# Fitting a nanobody to a helical face of an anti-sigma F factor antagonist

How can a binder grip a surface that offers few charged handles? The site on this clostridial anti-sigma F factor antagonist was mostly helical, mixing leucines and isoleucines with small glycines, serines and alanine, plus some charged residues. A nanobody had to cover nonpolar patches without stranding the polar groups among them.

Target sequence: MLLNTVTMDGSLVVKVKGELDLLTAETFRNLVERELNRGRAQNLILDMEHVSFIDSSGLGVILGRYRRIREQGGTMAIVGVKPHVKRILELAGIMGIIKIYEETDQALADVN

Starting nanobody: EVQLVESGGGLVQAGGSLRLSCVASGIISISDLMAWYRQPPGNERDWVATIVGDFKIYADSVKGRFTVSRDNAKNTLYLQMNSLEPEDTATYYCWDLDRQIWGQGTLVTVSS

Modelled complex:
Amino acid sequence: MLLNTVTMDGSLVVKVKGELDLLTAETFRNLVERELNRGRAQNLILDMEHVSFIDSSGLGVILGRYRRIREQGGTMAIVGVKPHVKRILELAGIMGIIKIYEETDQALADVN
Amino acid sequence: EVQLVESGGGLVQAGGSLRLSCVASGIISISDLMAWYRQPPGNERDWVATIVGDFKIYADSVKGRFTVSRDNAKNTLYLQMNSLEPEDTATYYCWDLDRQIWGQGTLVTVSS
């Protein structure tokens, strides 16, 4: 799993490549928490365009970040999901609480 | 080998309550992410609620009336349904994310 981050106008953009699962969930959680603790971002945008697989552990850490962002008054969004990952997000009901966008610019415009 | 079995459905008057159960057979625990769906007569399956860890999310149509919970010691997922309306009439299914399996369903009929 590869993680890249950038902060843009109060939003932390996290790009994930590979798998969000039992083996990688803790690393994802720790990096995102560290970046949020710097106090430079109120919102979180999760770019999943290159995510190939997700399980309950991956969804658990995504929802943990959602809770954190909501508690600080921010907005969380997801960008770019492959069809099979999108199906899992739909089945888990994630679409009811986190908006999914095709492109980062769309998400950045909405979370502000 | 692993099966999900829903129970607790039946006929109930509008305004009434039911508690549904979903039990996983075998020695393997239910997934950390579980969901309830329902299929009204002649319609597609609709998402009702999701539980992942201690996080719970609900469809707008059931918020404040339904509560999802689990007892890991019993490998059981619950759906407490209060203030039932005729529009809640459906076959209710549980779904296990990591195993990607559905239960066989339990019928709930709400009479006016």
């Amino acid at each position: 799993m590869l993680l890249n981050t950038v902060t843009m106008d109060g939003s932390l953009v996290v790009k994930v490549k590979g798998e969000l699962d039992l083996l990688t969930a803790e690393t994802f959680r720790n990096l995102v928490e560290r970046e949020l603790n710097r106090g430079r971002a109120q919102n979180l945008i999760l770019d999943m365009e290159h995510v190939s697989f997700i399980d309950s552990s991956g969804l658990g850490v995504i929802l943990g970040r959602y809770r954190r962002i909501r508690e600080q008054g921010g907005t969380m969004a997801i960008v770019g999901v492959k069809p099979h990952v999108k199906r899992i997000l739909e089945l888990a009901g994630i679409m009811g609480i986190i908006k999914i966008y095709e492109e980062t610019d769309q998400a950045l415009a909405d979370v502000n | 080998e692993v099966q999900l079995v829903e129970s607790g459905g039946g006929l109930v008057q509008a305004g009434g309550s039911l508690r549904l159960s979903c039990v996983a057979s075998g020695i393997i625990s239910i997934s950390d992410l579980m969901a309830w769906y329902r299929q009204p007569p002649g319609n597609e399956r609709d998402w009702v609620a999701t539980i992942v860890g201690d996080f719970k999310i609900y469809a707008d149509s059931v918020k404040g009336r339904f509560t999802v919970s689990r007892d890991n010691a019993k490998n059981t997922l619950y759906l407490q349904m209060n203030s039932l309306e005729p529009e809640d009439t459906a076959t209710y299914y549980c779904w296990d994310l990591d195993r990607q399996i559905w239960g066989q369903g339990t019928l709930v009929t709400v009479s006016s």

Every structure and outcome here came from computational prediction, and none from an experiment. Numbering runs sequentially along each chain rather than following an antibody scheme.

At the start, the binder's Tyr37 hydrogen-bonded to the target backbone at Glu90 and Leu91, Thr50 to the backbone of Ala92, and Asp98 to Ser56. In the CDR2 loop, the binder's Phe55 lay against the target's Leu63, Tyr66 and Arg67, and Ile57 against Ile97. Each candidate was built on and compared with the incumbent, the best design so far. Mutated positions always belong to the binder, and their contact partners to the target.

## Threonine 50 to isoleucine, aspartate 98 to valine

Changing threonine 50 to isoleucine and aspartate 98 to valine was predicted to be severely damaging. Thr50 in CDR2 had hydrogen-bonded to Ala92, and Asp98 in CDR3 to Ser56. Neither hydrocarbon replacement could do that, and no reliable binding arrangement emerged. The starting design remained the incumbent.

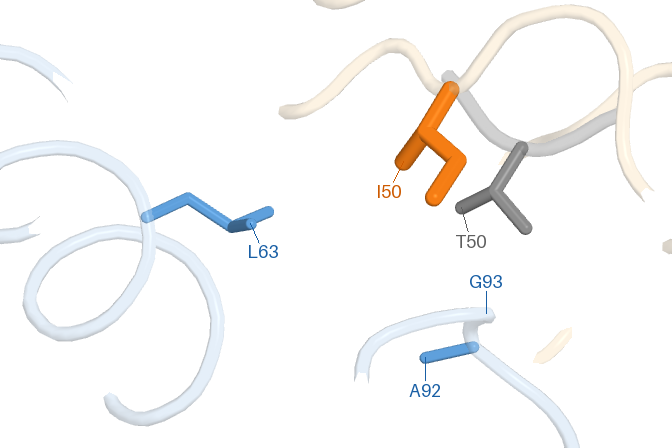
Threonine 50 to isoleucine near target Leu63, Ala92 and Gly93, with the old side chain gray, the new one orange and target residues blue. The close-ups each come from a single predicted structure, whose polar contacts are dashed; the text counts only contacts that most of the models share.

## Alanine 35 to valine, glycine 53 to phenylalanine, aspartate 98 to glutamate

Together, alanine 35 to valine, glycine 53 to phenylalanine and aspartate 98 to glutamate were expected to enhance affinity greatly. Gly53 had made no lasting contact, whereas the new CDR2 ring covered Ser56 and Ser57. Glu98 kept a hydrogen bond to Ser56, though not to its backbone, and Val35 in CDR1 only grazed Leu91 and Ala92. The binder's Tyr37 lost its bond to Glu90. Credit could not be divided here, and all three mutations entered the incumbent.

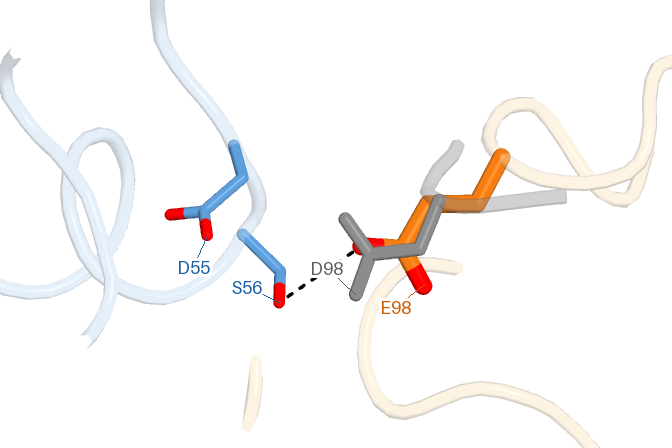
Aspartate 98 to glutamate beside target Asp55 and Ser56.

## Leucine 33 to isoleucine, isoleucine 57 to leucine

Swapping leucine 33 to isoleucine and isoleucine 57 to leucine was predicted to be very harmful. Ile33 in CDR1 kept Leu59 and added Ser56. Ile57 had by now settled against Leu63, Ile94 and Ile97, but Leu57 missed Ile94. Since these isomers differ only in branching, shape probably mattered at one or both positions.

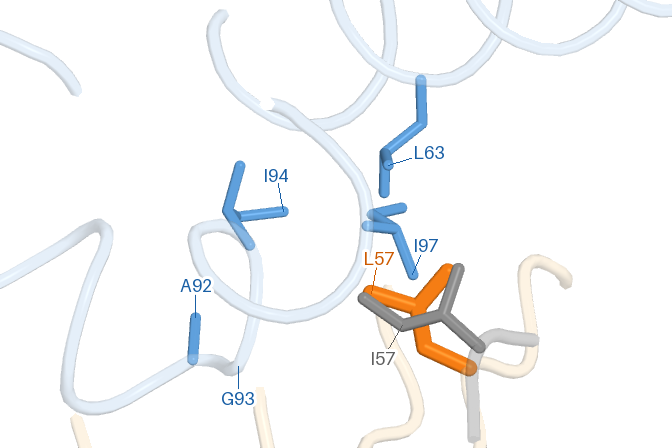
Isoleucine 57 to leucine among target Leu63, Ile94 and Ile97.

## Valine 52 to leucine

Valine 52 to leucine was predicted to be tolerated, with no clear gain. The longer CDR2 side chain kept Leu59 and Leu63 but left Ser56. The binder's Trp47 gained Gly96, while its Leu33 and Phe53 lost Leu59 and Ser57, respectively. These shifts may have cancelled out, and the incumbent kept valine.

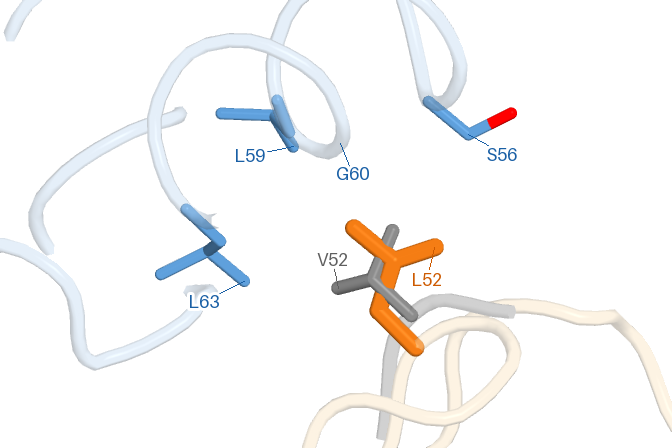
Valine 52 to leucine facing target Ser56, Leu59, Gly60 and Leu63.

## Phenylalanine 55 to leucine, isoleucine 57 to leucine, leucine 97 to phenylalanine

A candidate combining phenylalanine 55 to leucine, isoleucine 57 to leucine and leucine 97 to phenylalanine was expected to reduce affinity. Phe55 had spanned Gly60, Leu63, Gly64 and Arg67, and leucine lost the glycines. Glycine exposes the helix backbone, which a flat ring can cover well. Leu57 again missed Ile94, and Phe97 in CDR3 traded Leu91 and Ala92 for Asp55, Leu59 and Ile88. The incumbent stood.

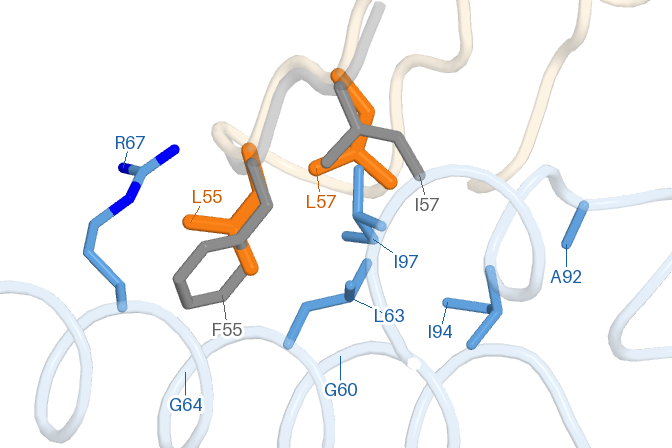
Phenylalanine 55 to leucine and isoleucine 57 to leucine near target Gly60, Leu63, Gly64, Arg67 and Ile94.

## Isoleucine 57 to valine, glutamate 98 to proline

Isoleucine 57 to valine with glutamate 98 to proline was predicted to be harmful. The shorter valine retained Leu63 and Ile97 but fell short of Ile94. Proline, lacking a polar side chain, gave up the hydrogen bond to Ser56 and merely brushed it. Either loss could have been responsible.

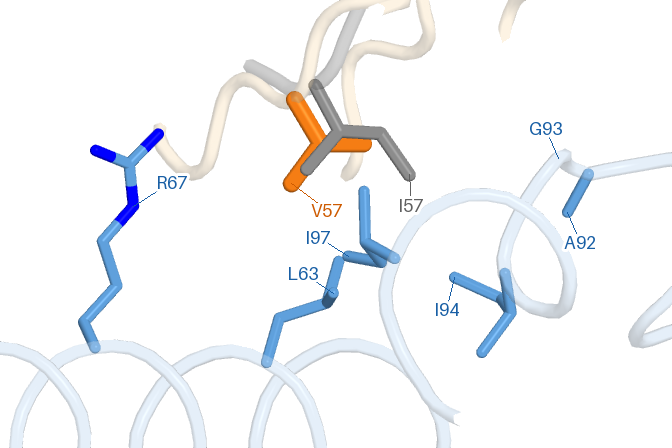
Isoleucine 57 to valine near target Leu63, Ile94 and Ile97.

## Phenylalanine 53 to glycine

Reverting phenylalanine 53 to glycine was expected to reduce affinity. Contact with Ser56 and Ser57 vanished, and new packing elsewhere, on Leu91 and Ile88, did not compensate. This single mutation showed that the ring contributed to the earlier predicted gain, so it stayed.

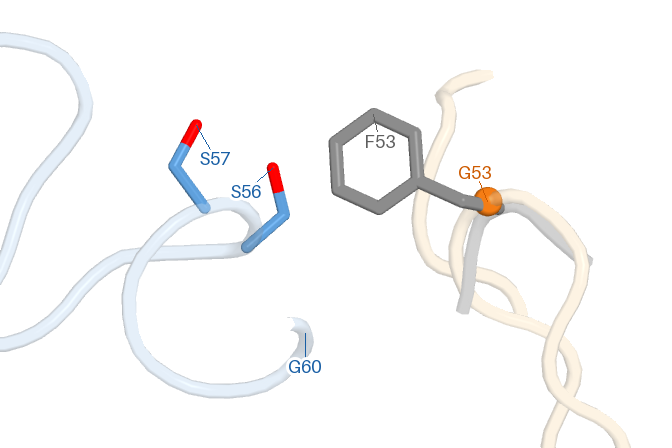
Phenylalanine 53 to glycine over target Ser56, Ser57 and Gly60.

## Threonine 50 to isoleucine

On its own, threonine 50 to isoleucine was predicted to be highly damaging. Threonine had both touched Ala92 and hydrogen-bonded to its backbone, and with isoleucine the complex could not be placed with confidence. Replacing the hydroxyl with an ethyl group probably left a backbone polar group unpaired while crowding a tight space.

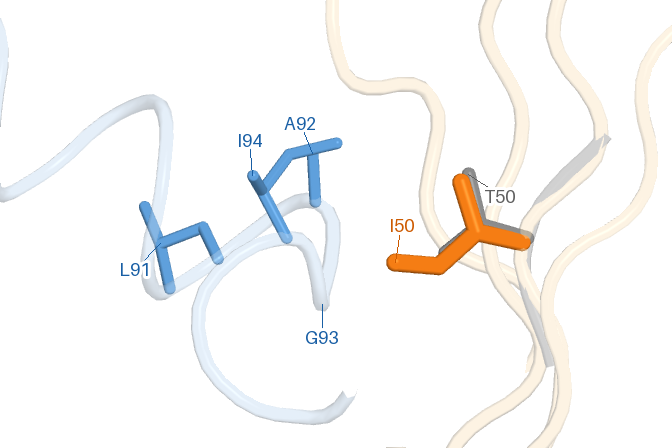
Threonine 50 to isoleucine, overlaid on the earlier design's pose, near target Leu91, Ala92, Gly93 and Ile94.

## Threonine 50 to tyrosine, phenylalanine 53 to serine, glutamate 98 to glutamine

A large drop in affinity was expected from threonine 50 to tyrosine, phenylalanine 53 to serine and glutamate 98 to glutamine. No dependable arrangement was found. Tyrosine carries its hydroxyl much farther out than threonine, probably too far for the Ala92 bond. The ring over Ser56 and Ser57 and the charge beside Ser56 also disappeared, so blame was uncertain.

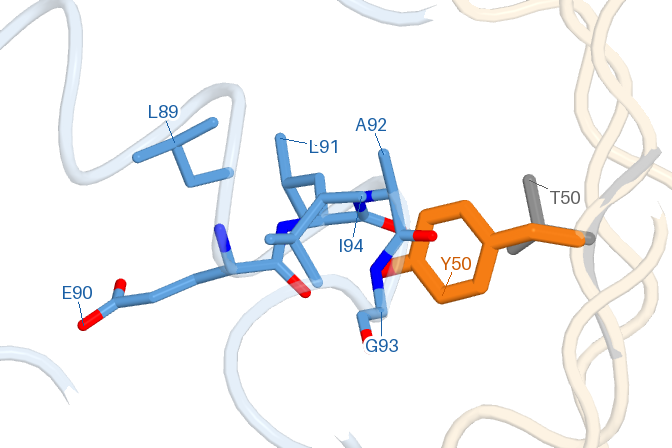
Threonine 50 to tyrosine, overlaid on the earlier design's pose, beside target Leu89 through Ile94.

## Valine 52 to leucine, aspartate 54 to glutamate

Pairing valine 52 to leucine with aspartate 54 to glutamate was predicted to be advantageous. Leu52 left Ser56 and lay across Leu59, Gly60 and Leu63. Because leucine alone had been neutral, the CDR2 glutamate apparently tipped the balance, by itself or through the pairing. Yet it only skimmed Arg67, as aspartate had, so the contacts left the gain largely unexplained. Both mutations were carried forward.

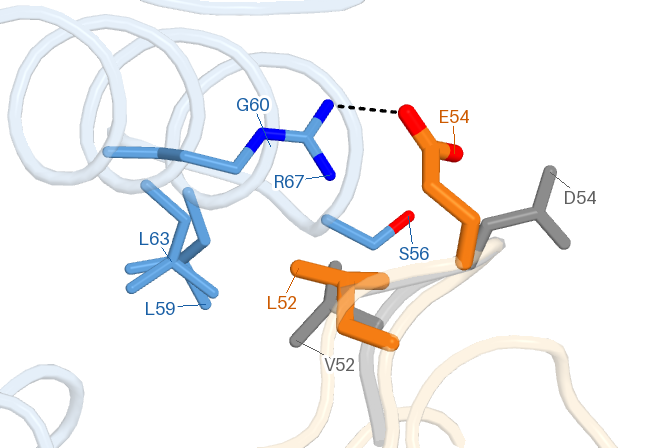
Valine 52 to leucine and aspartate 54 to glutamate near target Leu59, Gly60, Leu63 and Arg67.

## Phenylalanine 55 to arginine, leucine 97 to tyrosine

Phenylalanine 55 to arginine plus leucine 97 to tyrosine was predicted to be very harmful. Arg55 kept only Leu63, and its charge may have been unwelcome near the target's Arg67. Tyr97 hydrogen-bonded to the backbone of Ile54 and touched Asp55 and Ile88, but abandoned Leu91 and Ala92. A new hydrogen bond was not enough to displace the incumbent.

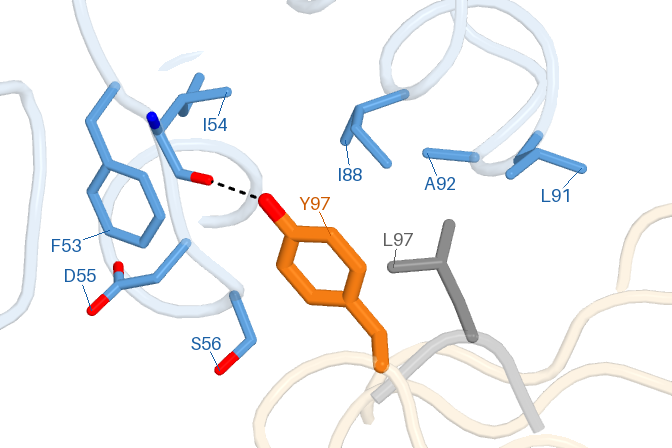
Leucine 97 to tyrosine near target Ile54, Asp55, Ile88, Leu91 and Ala92.

## Leucine 97 to glycine

Leucine 97 to glycine was predicted to be helpful. The position lost its packing on Ile88, Leu91 and Ala92, but the binder's Trp95 now met Leu91 and its Phe53 regained Ser57. Removing bulk, or making CDR3 more flexible, may have let other residues seat better. The incumbent adopted Gly97.

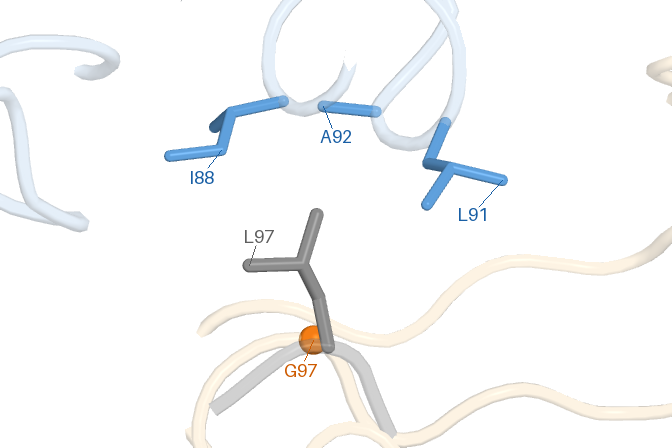
Leucine 97 to glycine opposite target Ile88, Leu91 and Ala92.

## Phenylalanine 53 to tyrosine, isoleucine 57 to asparagine

With phenylalanine 53 to tyrosine and isoleucine 57 to asparagine, affinity was expected to fall sharply. Phe53 had covered Ser56, Ser57 and Gly60, whereas tyrosine kept only Gly60. Ile57 had touched Leu63 and Ile97, and asparagine lost Leu63, plausibly because an amide suited that nonpolar patch poorly.

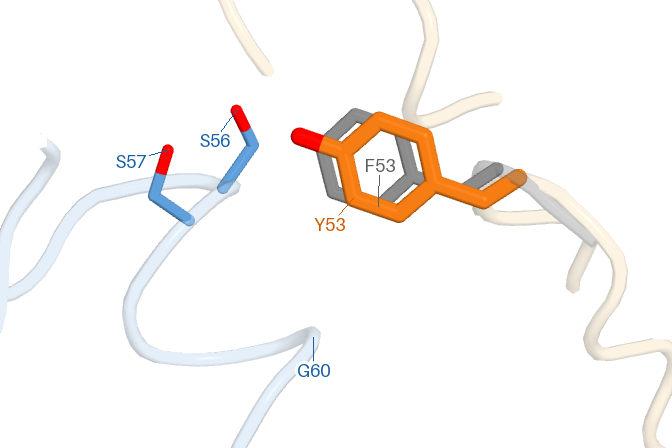
Phenylalanine 53 to tyrosine over target Ser56, Ser57 and Gly60.

## Phenylalanine 53 to leucine

Phenylalanine 53 to leucine was predicted to be damaging. Leucine made no persistent contact where the ring had covered Ser56, Ser57 and Gly60. Hydrophobicity alone seemed insufficient, and these small residues probably called for a broad, flat partner.

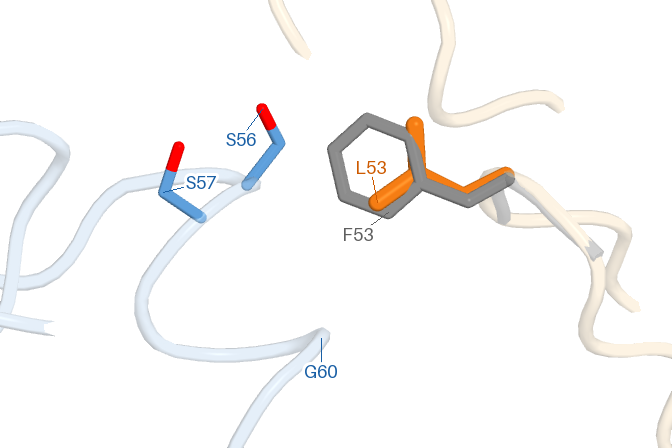
Phenylalanine 53 to leucine near target Ser56, Ser57 and Gly60.

## Threonine 50 to phenylalanine, leucine 52 to lysine, phenylalanine 53 to leucine

Combining threonine 50 to phenylalanine, leucine 52 to lysine and phenylalanine 53 to leucine was expected to reduce affinity drastically. No credible complex resulted. The candidate removed the hydroxyl that bonded to Ala92, put a charge where leucine had met Leu59 and Leu63, and repeated the unfavorable loss of the ring.

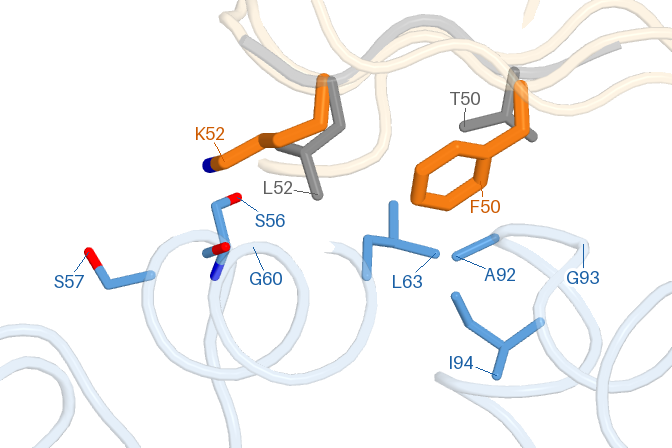
Leucine 52 to lysine and threonine 50 to phenylalanine, overlaid on the earlier design's pose, near target Gly60, Leu63 and Ala92.

## Phenylalanine 53 to tyrosine, isoleucine 57 to valine, tryptophan 95 to tyrosine

Phenylalanine 53 to tyrosine, isoleucine 57 to valine and tryptophan 95 to tyrosine were jointly predicted to be severely harmful. Tyr53 lost Ser57 and Val57 lost Leu63, while Tyr95 in CDR3 still touched Leu91. Each change looked conservative, but coverage of the target thinned.

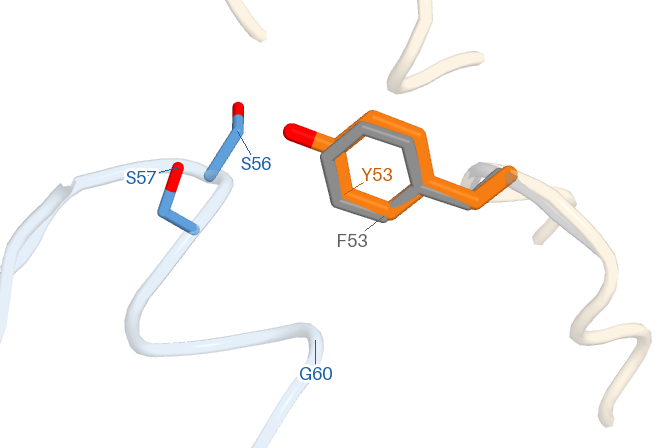
Phenylalanine 53 to tyrosine beside target Ser56, Ser57 and Gly60.

## Isoleucine 57 to threonine

Isoleucine 57 to threonine was expected to reduce affinity greatly. Threonine retained Ile97 but lost Leu63. It branches like isoleucine yet is shorter and polar, suggesting that this position needed a full-length hydrocarbon to bridge the patch.

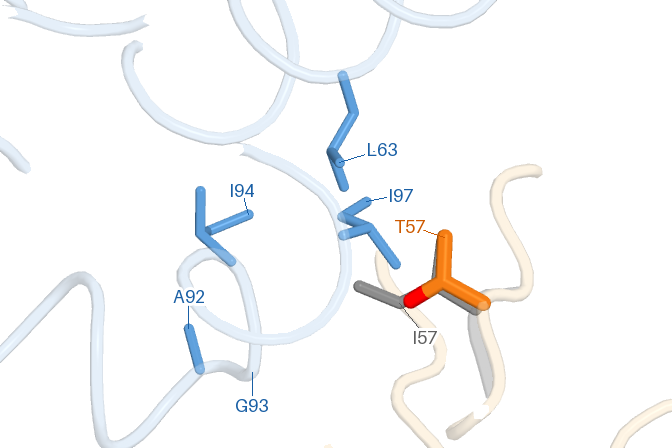
Isoleucine 57 to threonine among target Leu63, Ile94 and Ile97.

## Threonine 50 to serine, leucine 52 to proline, isoleucine 57 to leucine

The combination of threonine 50 to serine, leucine 52 to proline and isoleucine 57 to leucine was predicted to be highly damaging. Its placement on the target was unreliable. Serine kept a hydroxyl but lacked threonine's methyl, proline may have distorted CDR2 beside Leu59 and Leu63, and leucine reshaped the side chain facing Ile97. Serine's own effect remained unknown.

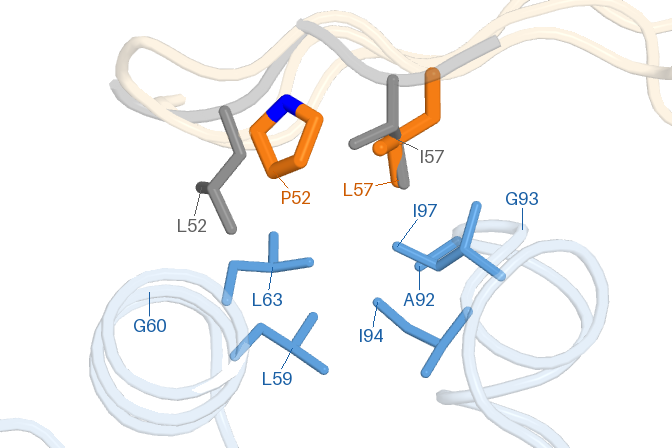
Isoleucine 57 to leucine and leucine 52 to proline near target Leu59, Leu63 and Ile97.

## Leucine 52 to asparagine

Leucine 52 to asparagine was predicted to be very damaging. Although similar in size, the amide only grazed Leu59 and Leu63, where leucine had packed. The binder's neighboring Phe53 also lost Ser56, Ser57 and Gly60, suggesting that a nonpolar residue at 52 helped seat the ring.

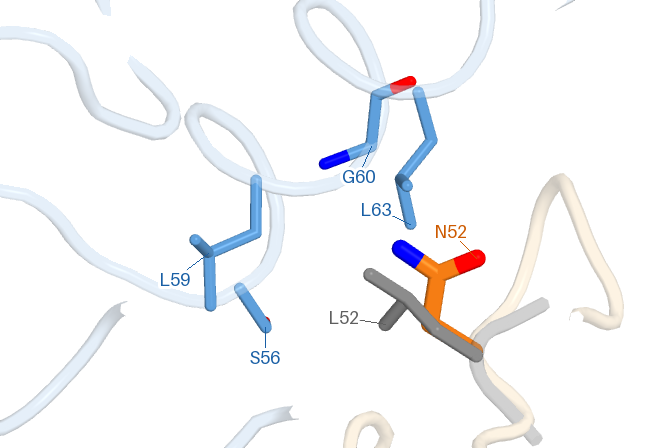
Leucine 52 to asparagine facing target Ser56, Leu59, Gly60 and Leu63.

## The resulting design

The best design was the incumbent established by leucine 97 to glycine, which also carried Val35, Leu52, Phe53, Glu54 and Glu98. Its interface was modelled with confidence, and it was expected to bind far better than the start.

Final sequence: EVQLVESGGGLVQAGGSLRLSCVASGIISISDLMVWYRQPPGNERDWVATILFEFKIYADSVKGRFTVSRDNAKNTLYLQMNSLEPEDTATYYCWDGERQIWGQGTLVTVSS

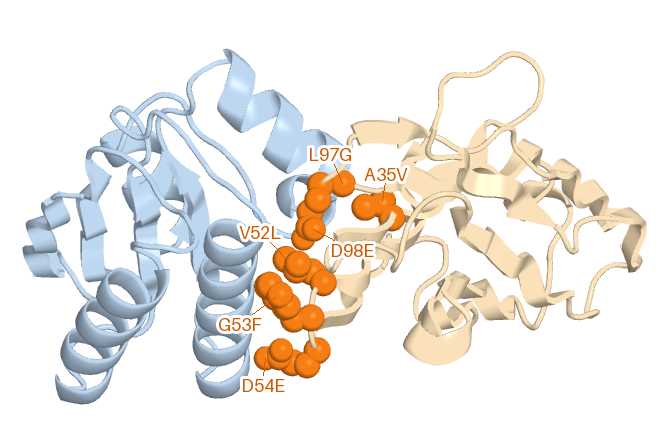
The final complex, with the target pale blue, the binder pale orange and side chains that differ from the start as orange spheres.

## What this target wanted

The predictions favored a largely nonpolar CDR2 with a precise polar anchor. The binder's Thr50 supplied that anchor at the target's Ala92 backbone. Position 52 suited leucine or valine against Leu59 and Leu63, and isoleucine at 57 bridged Leu63 and Ile97. Phenylalanine at 53 covered Ser56, Ser57 and Gly60, and another at 55 covered Gly60, Leu63, Gly64 and Arg67, though it was only replaced in combinations. Glutamate at 54 was favored alongside Leu52.

In CDR3, the predictions favored glycine at 97, with Glu98 hydrogen-bonding to the target's Ser56 and Trp95 meeting Leu91. The binder's framework added Tyr37 at the Glu90 and Leu91 backbone, Trp102 on Leu91, and Trp47 across Gly93, Gly96 and Ile97. Its Lys63 lay near the target's Arg70, a possible repulsion that went untested.

The predictions argued against bulk at binder position 50, polar side chains at 52 or 57, and losing the ring at 53. Less directly, they discouraged shortening or rebranching Ile57, replacing Phe55, and placing aromatic residues at 97.